Side-chain replacements in an antibody Fv directed at a helical archaeal protein

The target was a tetrapyrrole biosynthesis glutamyl-tRNA reductase dimerisation domain-containing protein from the TACK group of archaea.

Target sequence: MLIIQCISVQQTLLKEIEESRTWIDREKEETTYKRDLQKRIELINWVLENMKNPDIQPCPLIESKMNEIIDKINQTDSILKADKLHSELRILDWILYQVCINEK

Starting Fv sequence: VH: QVQLKESGPGLVAPSQSLSITCTVSGFSLTSHHVNWVRQPPGKGLEWLGMIDVDGNTEYNSALKSRLSISKDNSKSQVFLKMNSLHTDDTARYYCARDKHRNLDYWGQGTTLTVSS VL: DIQMTQSPASLSASVGETVTITCRASGNIFRELAWYQQKQGKSPQLLVYYAKFLADGVPSRFSGSGSGTQYSLKINSLQPEDFGSYYCQHNADYPWTFGGGTKLEIK

Predicted complex (target, then binder):
Amino acid sequence: MLIIQCISVQQTLLKEIEESRTWIDREKEETTYKRDLQKRIELINWVLENMKNPDIQPCPLIESKMNEIIDKINQTDSILKADKLHSELRILDWILYQVCINEK
Amino acid sequence: QVQLKESGPGLVAPSQSLSITCTVSGFSLTSHHVNWVRQPPGKGLEWLGMIDVDGNTEYNSALKSRLSISKDNSKSQVFLKMNSLHTDDTARYYCARDKHRNLDYWGQGTTLTVSS
Amino acid sequence: DIQMTQSPASLSASVGETVTITCRASGNIFRELAWYQQKQGKSPQLLVYYAKFLADGVPSRFSGSGSGTQYSLKINSLQPEDFGSYYCQHNADYPWTFGGGTKLEIK
């Protein structure tokens, strides 16, 4: 990954964290939306932390995490747990788009 | 053994109402959602709507003013009602089990013909 | 609402050939896409979920791929039992929609 491309991706991810924190700080109630934003920040930080290691390829990392979550979905009979895991998949797919697919 | 079976009137006149019953076995309507899909003769699949385990519904945007989905958990039955039928509503109607947004088991379908 | 554009509408191929069917979504569906196979006179069957995972019992000659708005189903080394109709469906946001379908016929 080119140094310039990595910096642009990091700035996009950090902007998403900042926007999410702003919404979380405004919301005084525990809502599904607030919890989704907290999970979004958690997953973005997880990706950013792993990207500090130059031996880690970020796209396979994100895809492997998504595969793990899909396995958990297929193993659970809990609709509530499955819905939360689907929300995590959507967050990871968005991150995958930013890191690996969305150029131009 | 998961099974879904649709039953309906077969032939209905235009402007009348349709009522189709999906009877399920091998799973609980409190553990899985159910979707309705139709297929006009010789044509593709069209999603109609769904009912979740809690009884909340979602509908095809073009049809929502005419559709109603309900269920009876104790009878293992899901109901599709469609008002103001047109000849264009002639199709095979399926119910399908929804596991994690995927329709993993389908009924055999029941044919509705809307004709004068 | 998200619309699915599936192509080709029909396809003739011989046993042993490899074919590819494509679907384009009118907006990002985040890999929340399934493929269904429908053999003549039968109900549809789930073939692929989450764009790339095979449902139980589906042979490995089937593969799904794609992301964002562009998705594909590939069938390697066609067998006689593979002829029929194929449909993509997004399940990202309600309402869900199917692609127009692809009828795969023996040449």

The site was a largely helical surface between target residues E63 and L96, where hydrophobic side chains (M66, I70, I73, I79, L89) lay among charged and polar ones (E63, D71, N74, H86, R90, D93). Binder residues are marked HC for the heavy chain or LC for the light chain, and are numbered sequentially along each. All structures were computed, and the effect of each replacement was judged from the predicted interface rather than measured.

The first mutant combined R to V at HC position 101 with N to F at LC position 28, and was a poorer predicted binder than the starting design. HC R101, in CDR-H3, had rested against target H86, close to the like charge of target R90, while LC N28 had only grazed target D93. The mutant could not be placed reliably on the target, so neither replacement could be singled out.

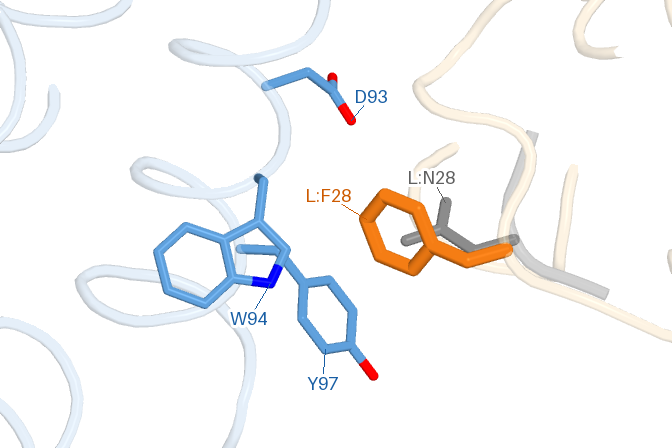
N to F at LC position 28 near target D93, W94 and Y97, with the old side chain in gray, the new one in orange and target residues in blue. In every panel, a dashed line is a polar contact in that particular model; a bond that most other predictions lack is treated as absent in the text.

Pairing V to I at HC position 53 with E to F at LC position 32 made predicted binding much weaker. HC V53 had lain against target I79, and LC E32, in CDR-L1, had formed a salt bridge with target R90. No dependable model of the complex emerged. Loss of the charge pair seemed the likelier cause, although the bulkier isoleucine may have contributed.

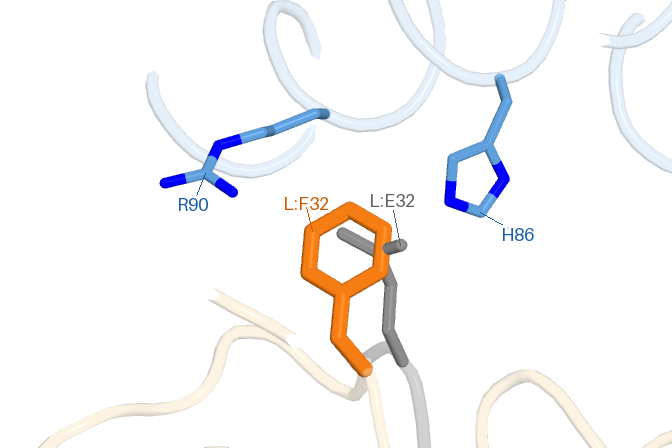
E to F at LC position 32, with target H86 and R90.

The replacement of Y to F at LC position 49 was predicted to be deleterious. This framework tyrosine had both touched target N74 and hydrogen-bonded to it. The mutant's placement was uncertain, but phenylalanine lacks only the hydroxyl group, which suggested that the hydrogen bond mattered.

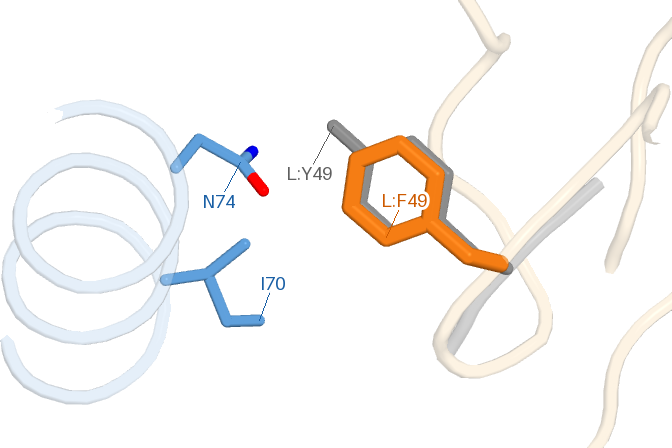
Y to F at LC position 49, with target I70 and N74.

Changing A to V at LC position 92 gave a much poorer predicted binder. The alanine, in CDR-L3, had hydrogen-bonded to target R90 through its backbone. Valine has the same backbone atoms, but its branched side chain may have crowded the loop out of position; there was no reliable structure to confirm this.

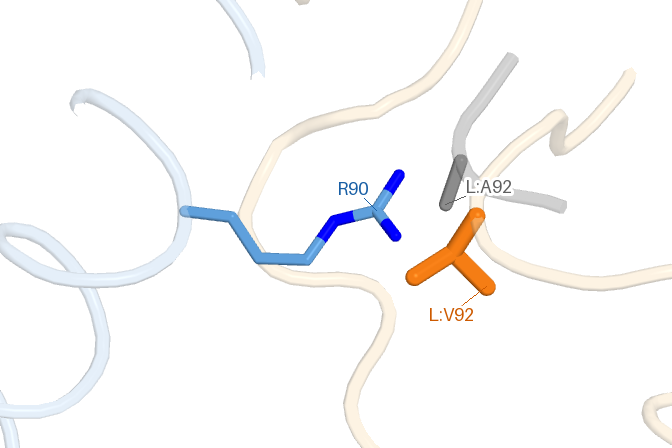
A to V at LC position 92, with target R90.

With V to T at HC position 53 and F to R at LC position 53, predicted binding was much stronger than that of the starting design. The HC threonine, similar in shape to valine, stayed against target I79. In CDR-L2, the phenylalanine had leaned on target N67 and I70. Arginine kept the I70 contact, hydrogen-bonded to the N67 backbone and formed a salt bridge with target D71, although elsewhere LC F30 lost contact with target D93. A long aliphatic stem with a positive tip plausibly suited a hydrophobic patch bordered by an acid, but the two replacements were not tested separately. Both were kept, and this mutant became the working design.

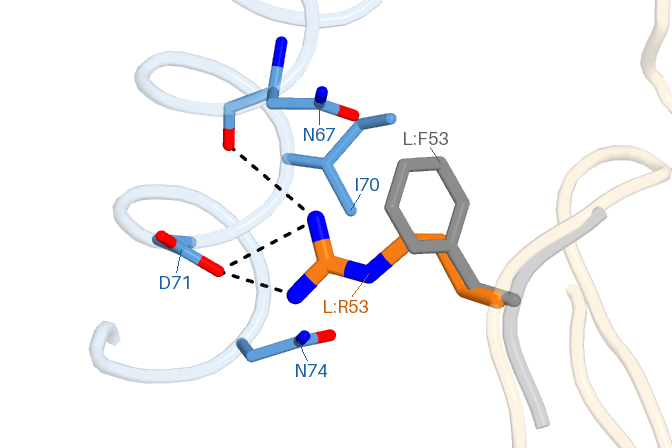
F to R at LC position 53, with target N67, I70, D71 and N74.

On this background, D to Y at LC position 93 was predicted to be strongly deleterious. The CDR-L3 aspartate had made a salt bridge with target R90, whereas tyrosine scarcely reached that residue. The aromatic ring apparently could not substitute for the negative charge.

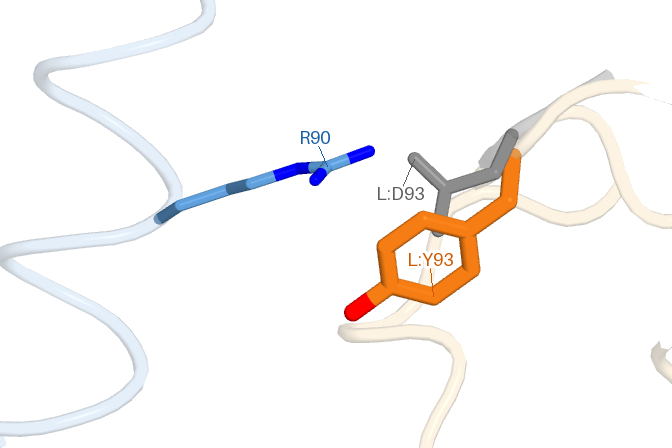
D to Y at LC position 93, with target R90.

The replacement of E to D at LC position 32 was predicted to be beneficial. Aspartate preserved the salt bridge with target R90 and added a hydrogen bond to target H86. HC R101 also gained a hydrogen bond to that histidine, while LC Y49 lost its close packing against target N74 but stayed hydrogen-bonded to it. Being one methylene shorter, aspartate probably held its carboxylate where it could serve two partners. It was carried into the working design.

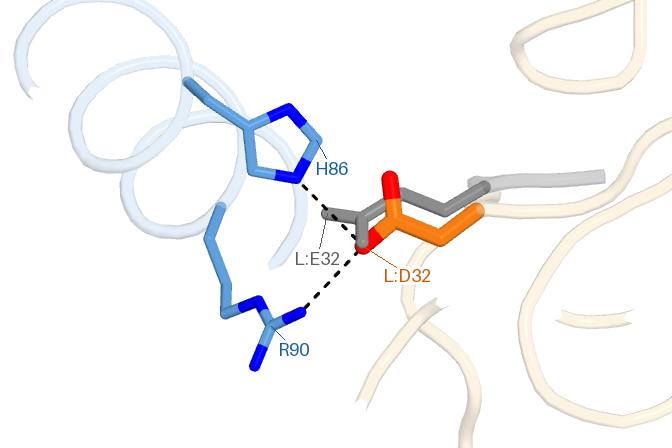
E to D at LC position 32, with target H86 and R90.

A mutant with S to W at HC position 31 and K to R at LC position 52 was a poorer predicted binder than the working design. The tryptophan, like the serine before it, only brushed target I79. The arginine turned a marginal contact with target E63 into a salt bridge. These contacts did not explain the decline, but the result showed that an added salt bridge did not guarantee a better design.

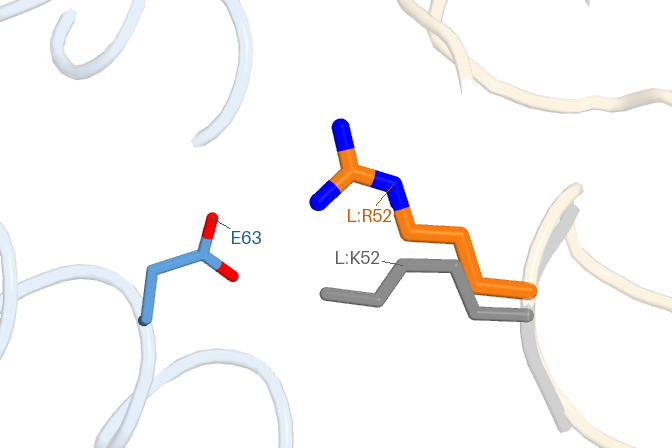
K to R at LC position 52, with target E63.

Combining F to N at LC position 30 with R to Y at LC position 53 left predicted binding much weaker. LC F30 had lain against target R90, and LC R53 had touched target I70 while pairing with target D71. The mutant had no trustworthy placement. It lacked both the ring at one position and the charge at the other, and either loss could have been responsible.

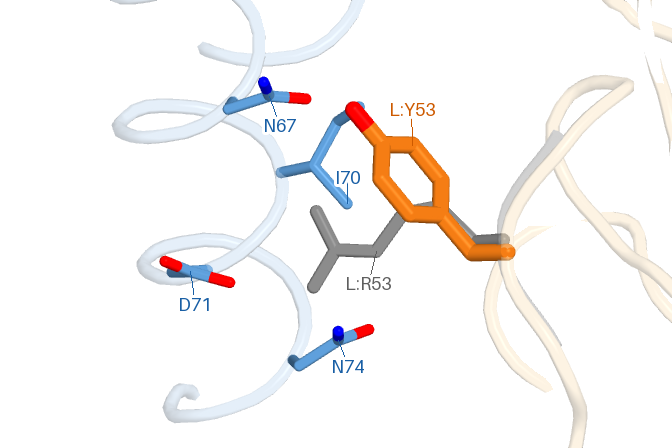
R to Y at LC position 53, laid onto the earlier design's pose, with target N67, I70, D71 and N74.

Changing K to S at LC position 52 was predicted to be neutral. The CDR-L2 lysine had made only a glancing contact with target E63, and serine made no consistent contact, so this side chain appeared to contribute little. The working design retained lysine.

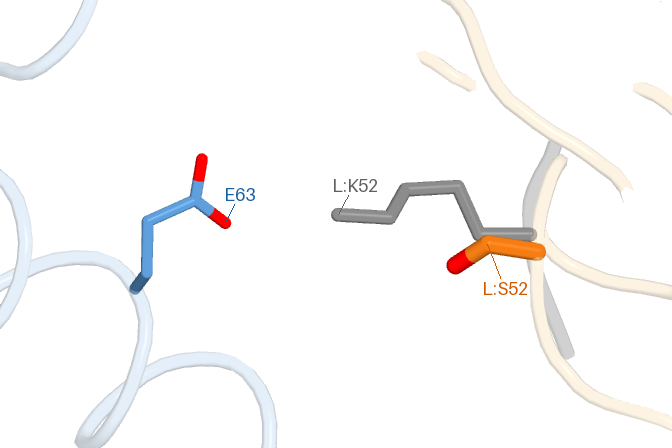
K to S at LC position 52, with target E63.

Together, D to L at LC position 32 and Y to R at LC position 49 were predicted to be strongly deleterious. Leucine still touched target R90 but could form neither the salt bridge to it nor the hydrogen bond to target H86. Arginine hardly reached target N74, the tyrosine's hydrogen-bond partner. LC Y50 gained a hydrogen bond to target H86 and lost contact with target M66, an exchange that evidently did not make up for the missing polar contacts.

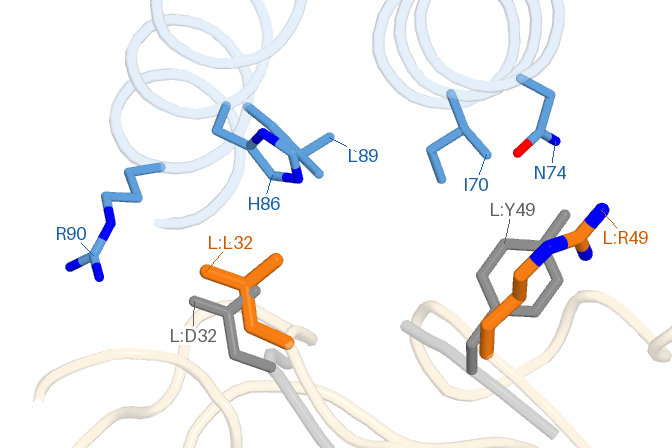
D to L at LC position 32 and Y to R at LC position 49, with target I70, N74, H86, L89 and R90.

The single replacement of D to N at LC position 32 produced a much poorer predicted binder, with no well-defined binding mode. Asparagine is nearly the same size as aspartate and can hydrogen-bond, but it is uncharged. The comparison therefore pointed to the negative charge, paired with target R90 and next to target H86, as the important property.

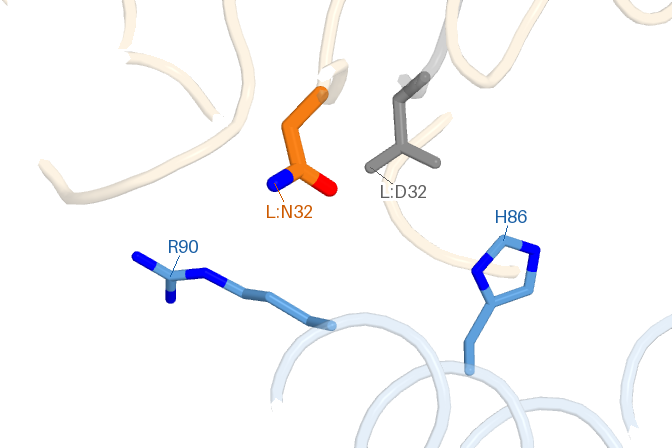
D to N at LC position 32, with target H86 and R90.

With H to W at HC position 33 and Y to M at LC position 50, predicted binding was much weaker. HC H33 had contacted target I79, and LC Y50 had spanned target M66, I70 and L89. Tryptophan may have been too large, or flexible methionine a poor stand-in for a broad ring; the modelled complex was too uncertain to tell.

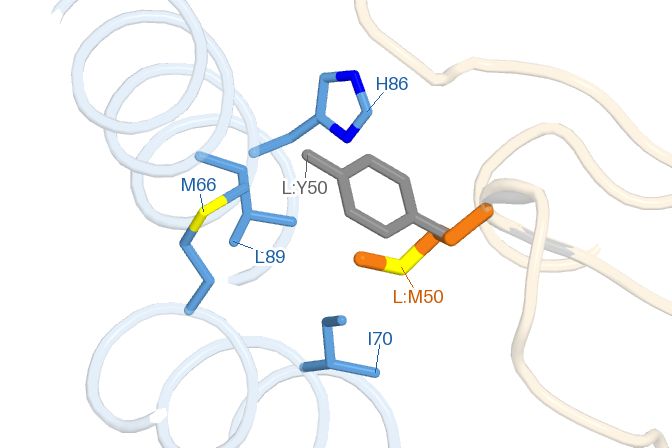
Y to M at LC position 50, laid onto the earlier design's pose, with target M66, I70, H86 and L89.

Changing D to T at LC position 32 was predicted to be strongly deleterious. The mutant's contacts could not be assigned with confidence, but threonine, like asparagine, offered a polar group without the charge needed for a salt bridge to target R90.

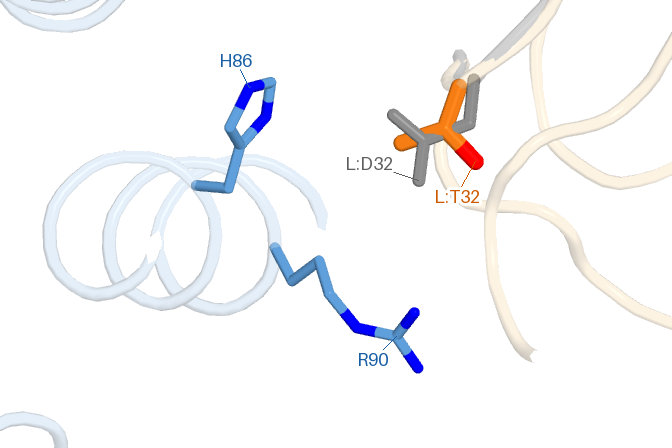
D to T at LC position 32, with target H86 and R90.

A mutant with D to P at LC position 32 and R to I at LC position 53 was a much poorer predicted binder and could not be positioned reliably. It removed the salt-bridge partners that these positions had supplied to target R90 and D71, and proline may also have distorted CDR-L1. The individual effects were not resolved.

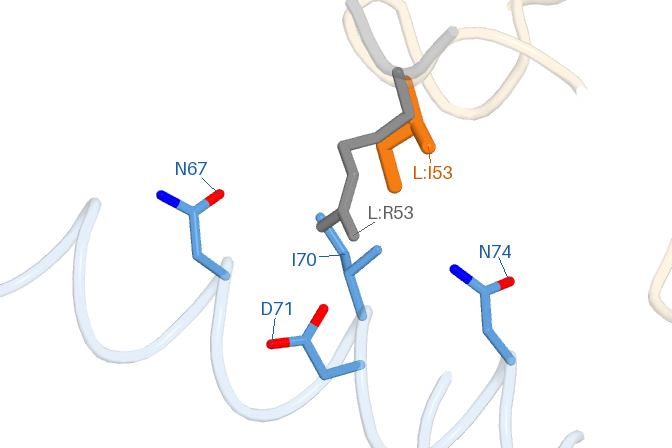
R to I at LC position 53, with target N67, I70, D71 and N74.

The best design overall thus carried V to T at HC position 53, F to R at LC position 53 and E to D at LC position 32. It was a much better predicted binder than the starting design, and its interface was modelled with moderate confidence.

Final Fv sequence: VH: QVQLKESGPGLVAPSQSLSITCTVSGFSLTSHHVNWVRQPPGKGLEWLGMIDTDGNTEYNSALKSRLSISKDNSKSQVFLKMNSLHTDDTARYYCARDKHRNLDYWGQGTTLTVSS VL: DIQMTQSPASLSASVGETVTITCRASGNIFRDLAWYQQKQGKSPQLLVYYAKRLADGVPSRFSGSGSGTQYSLKINSLQPEDFGSYYCQHNADYPWTFGGGTKLEIK

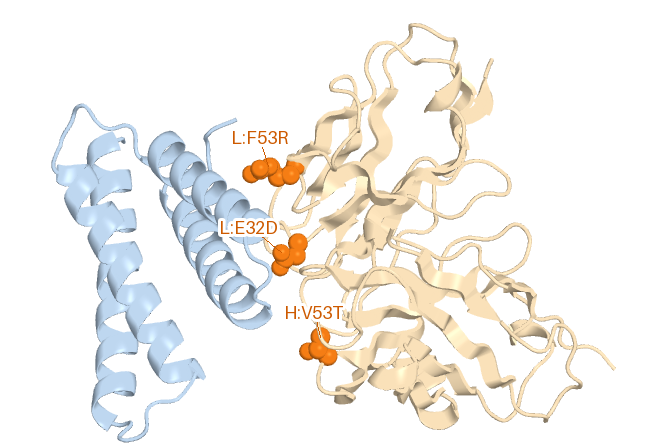
The whole final complex, with the target in pale blue, the binder in pale orange and the side chains that differ from the start as orange spheres.

The predictions favored complementary charges arranged around the target's hydrophobic surface. Target R90 called for acids at LC positions 32 and 93, preferably aspartate at 32, which also reached target H86, and for alanine rather than valine at LC position 92. Tyrosine was preferred at LC position 49, facing target N74. Arginine appeared to suit LC position 53, across target I70 and D71, although that evidence came only from double mutants.

The favored design also kept LC Y50 on the hydrophobic patch, LC F30 against target R90, HC H33 and T53 against target I79, and HC R101 on target H86, none of them varied alone. LC R31, paired with target E63 and D93, and HC H100, against target I73 and A82, were never varied, while LC position 52 tolerated serine. Above all, the predictions argued against removing either acid beside target R90, adding bulk at LC position 92 or giving up the hydroxyl of LC Y49.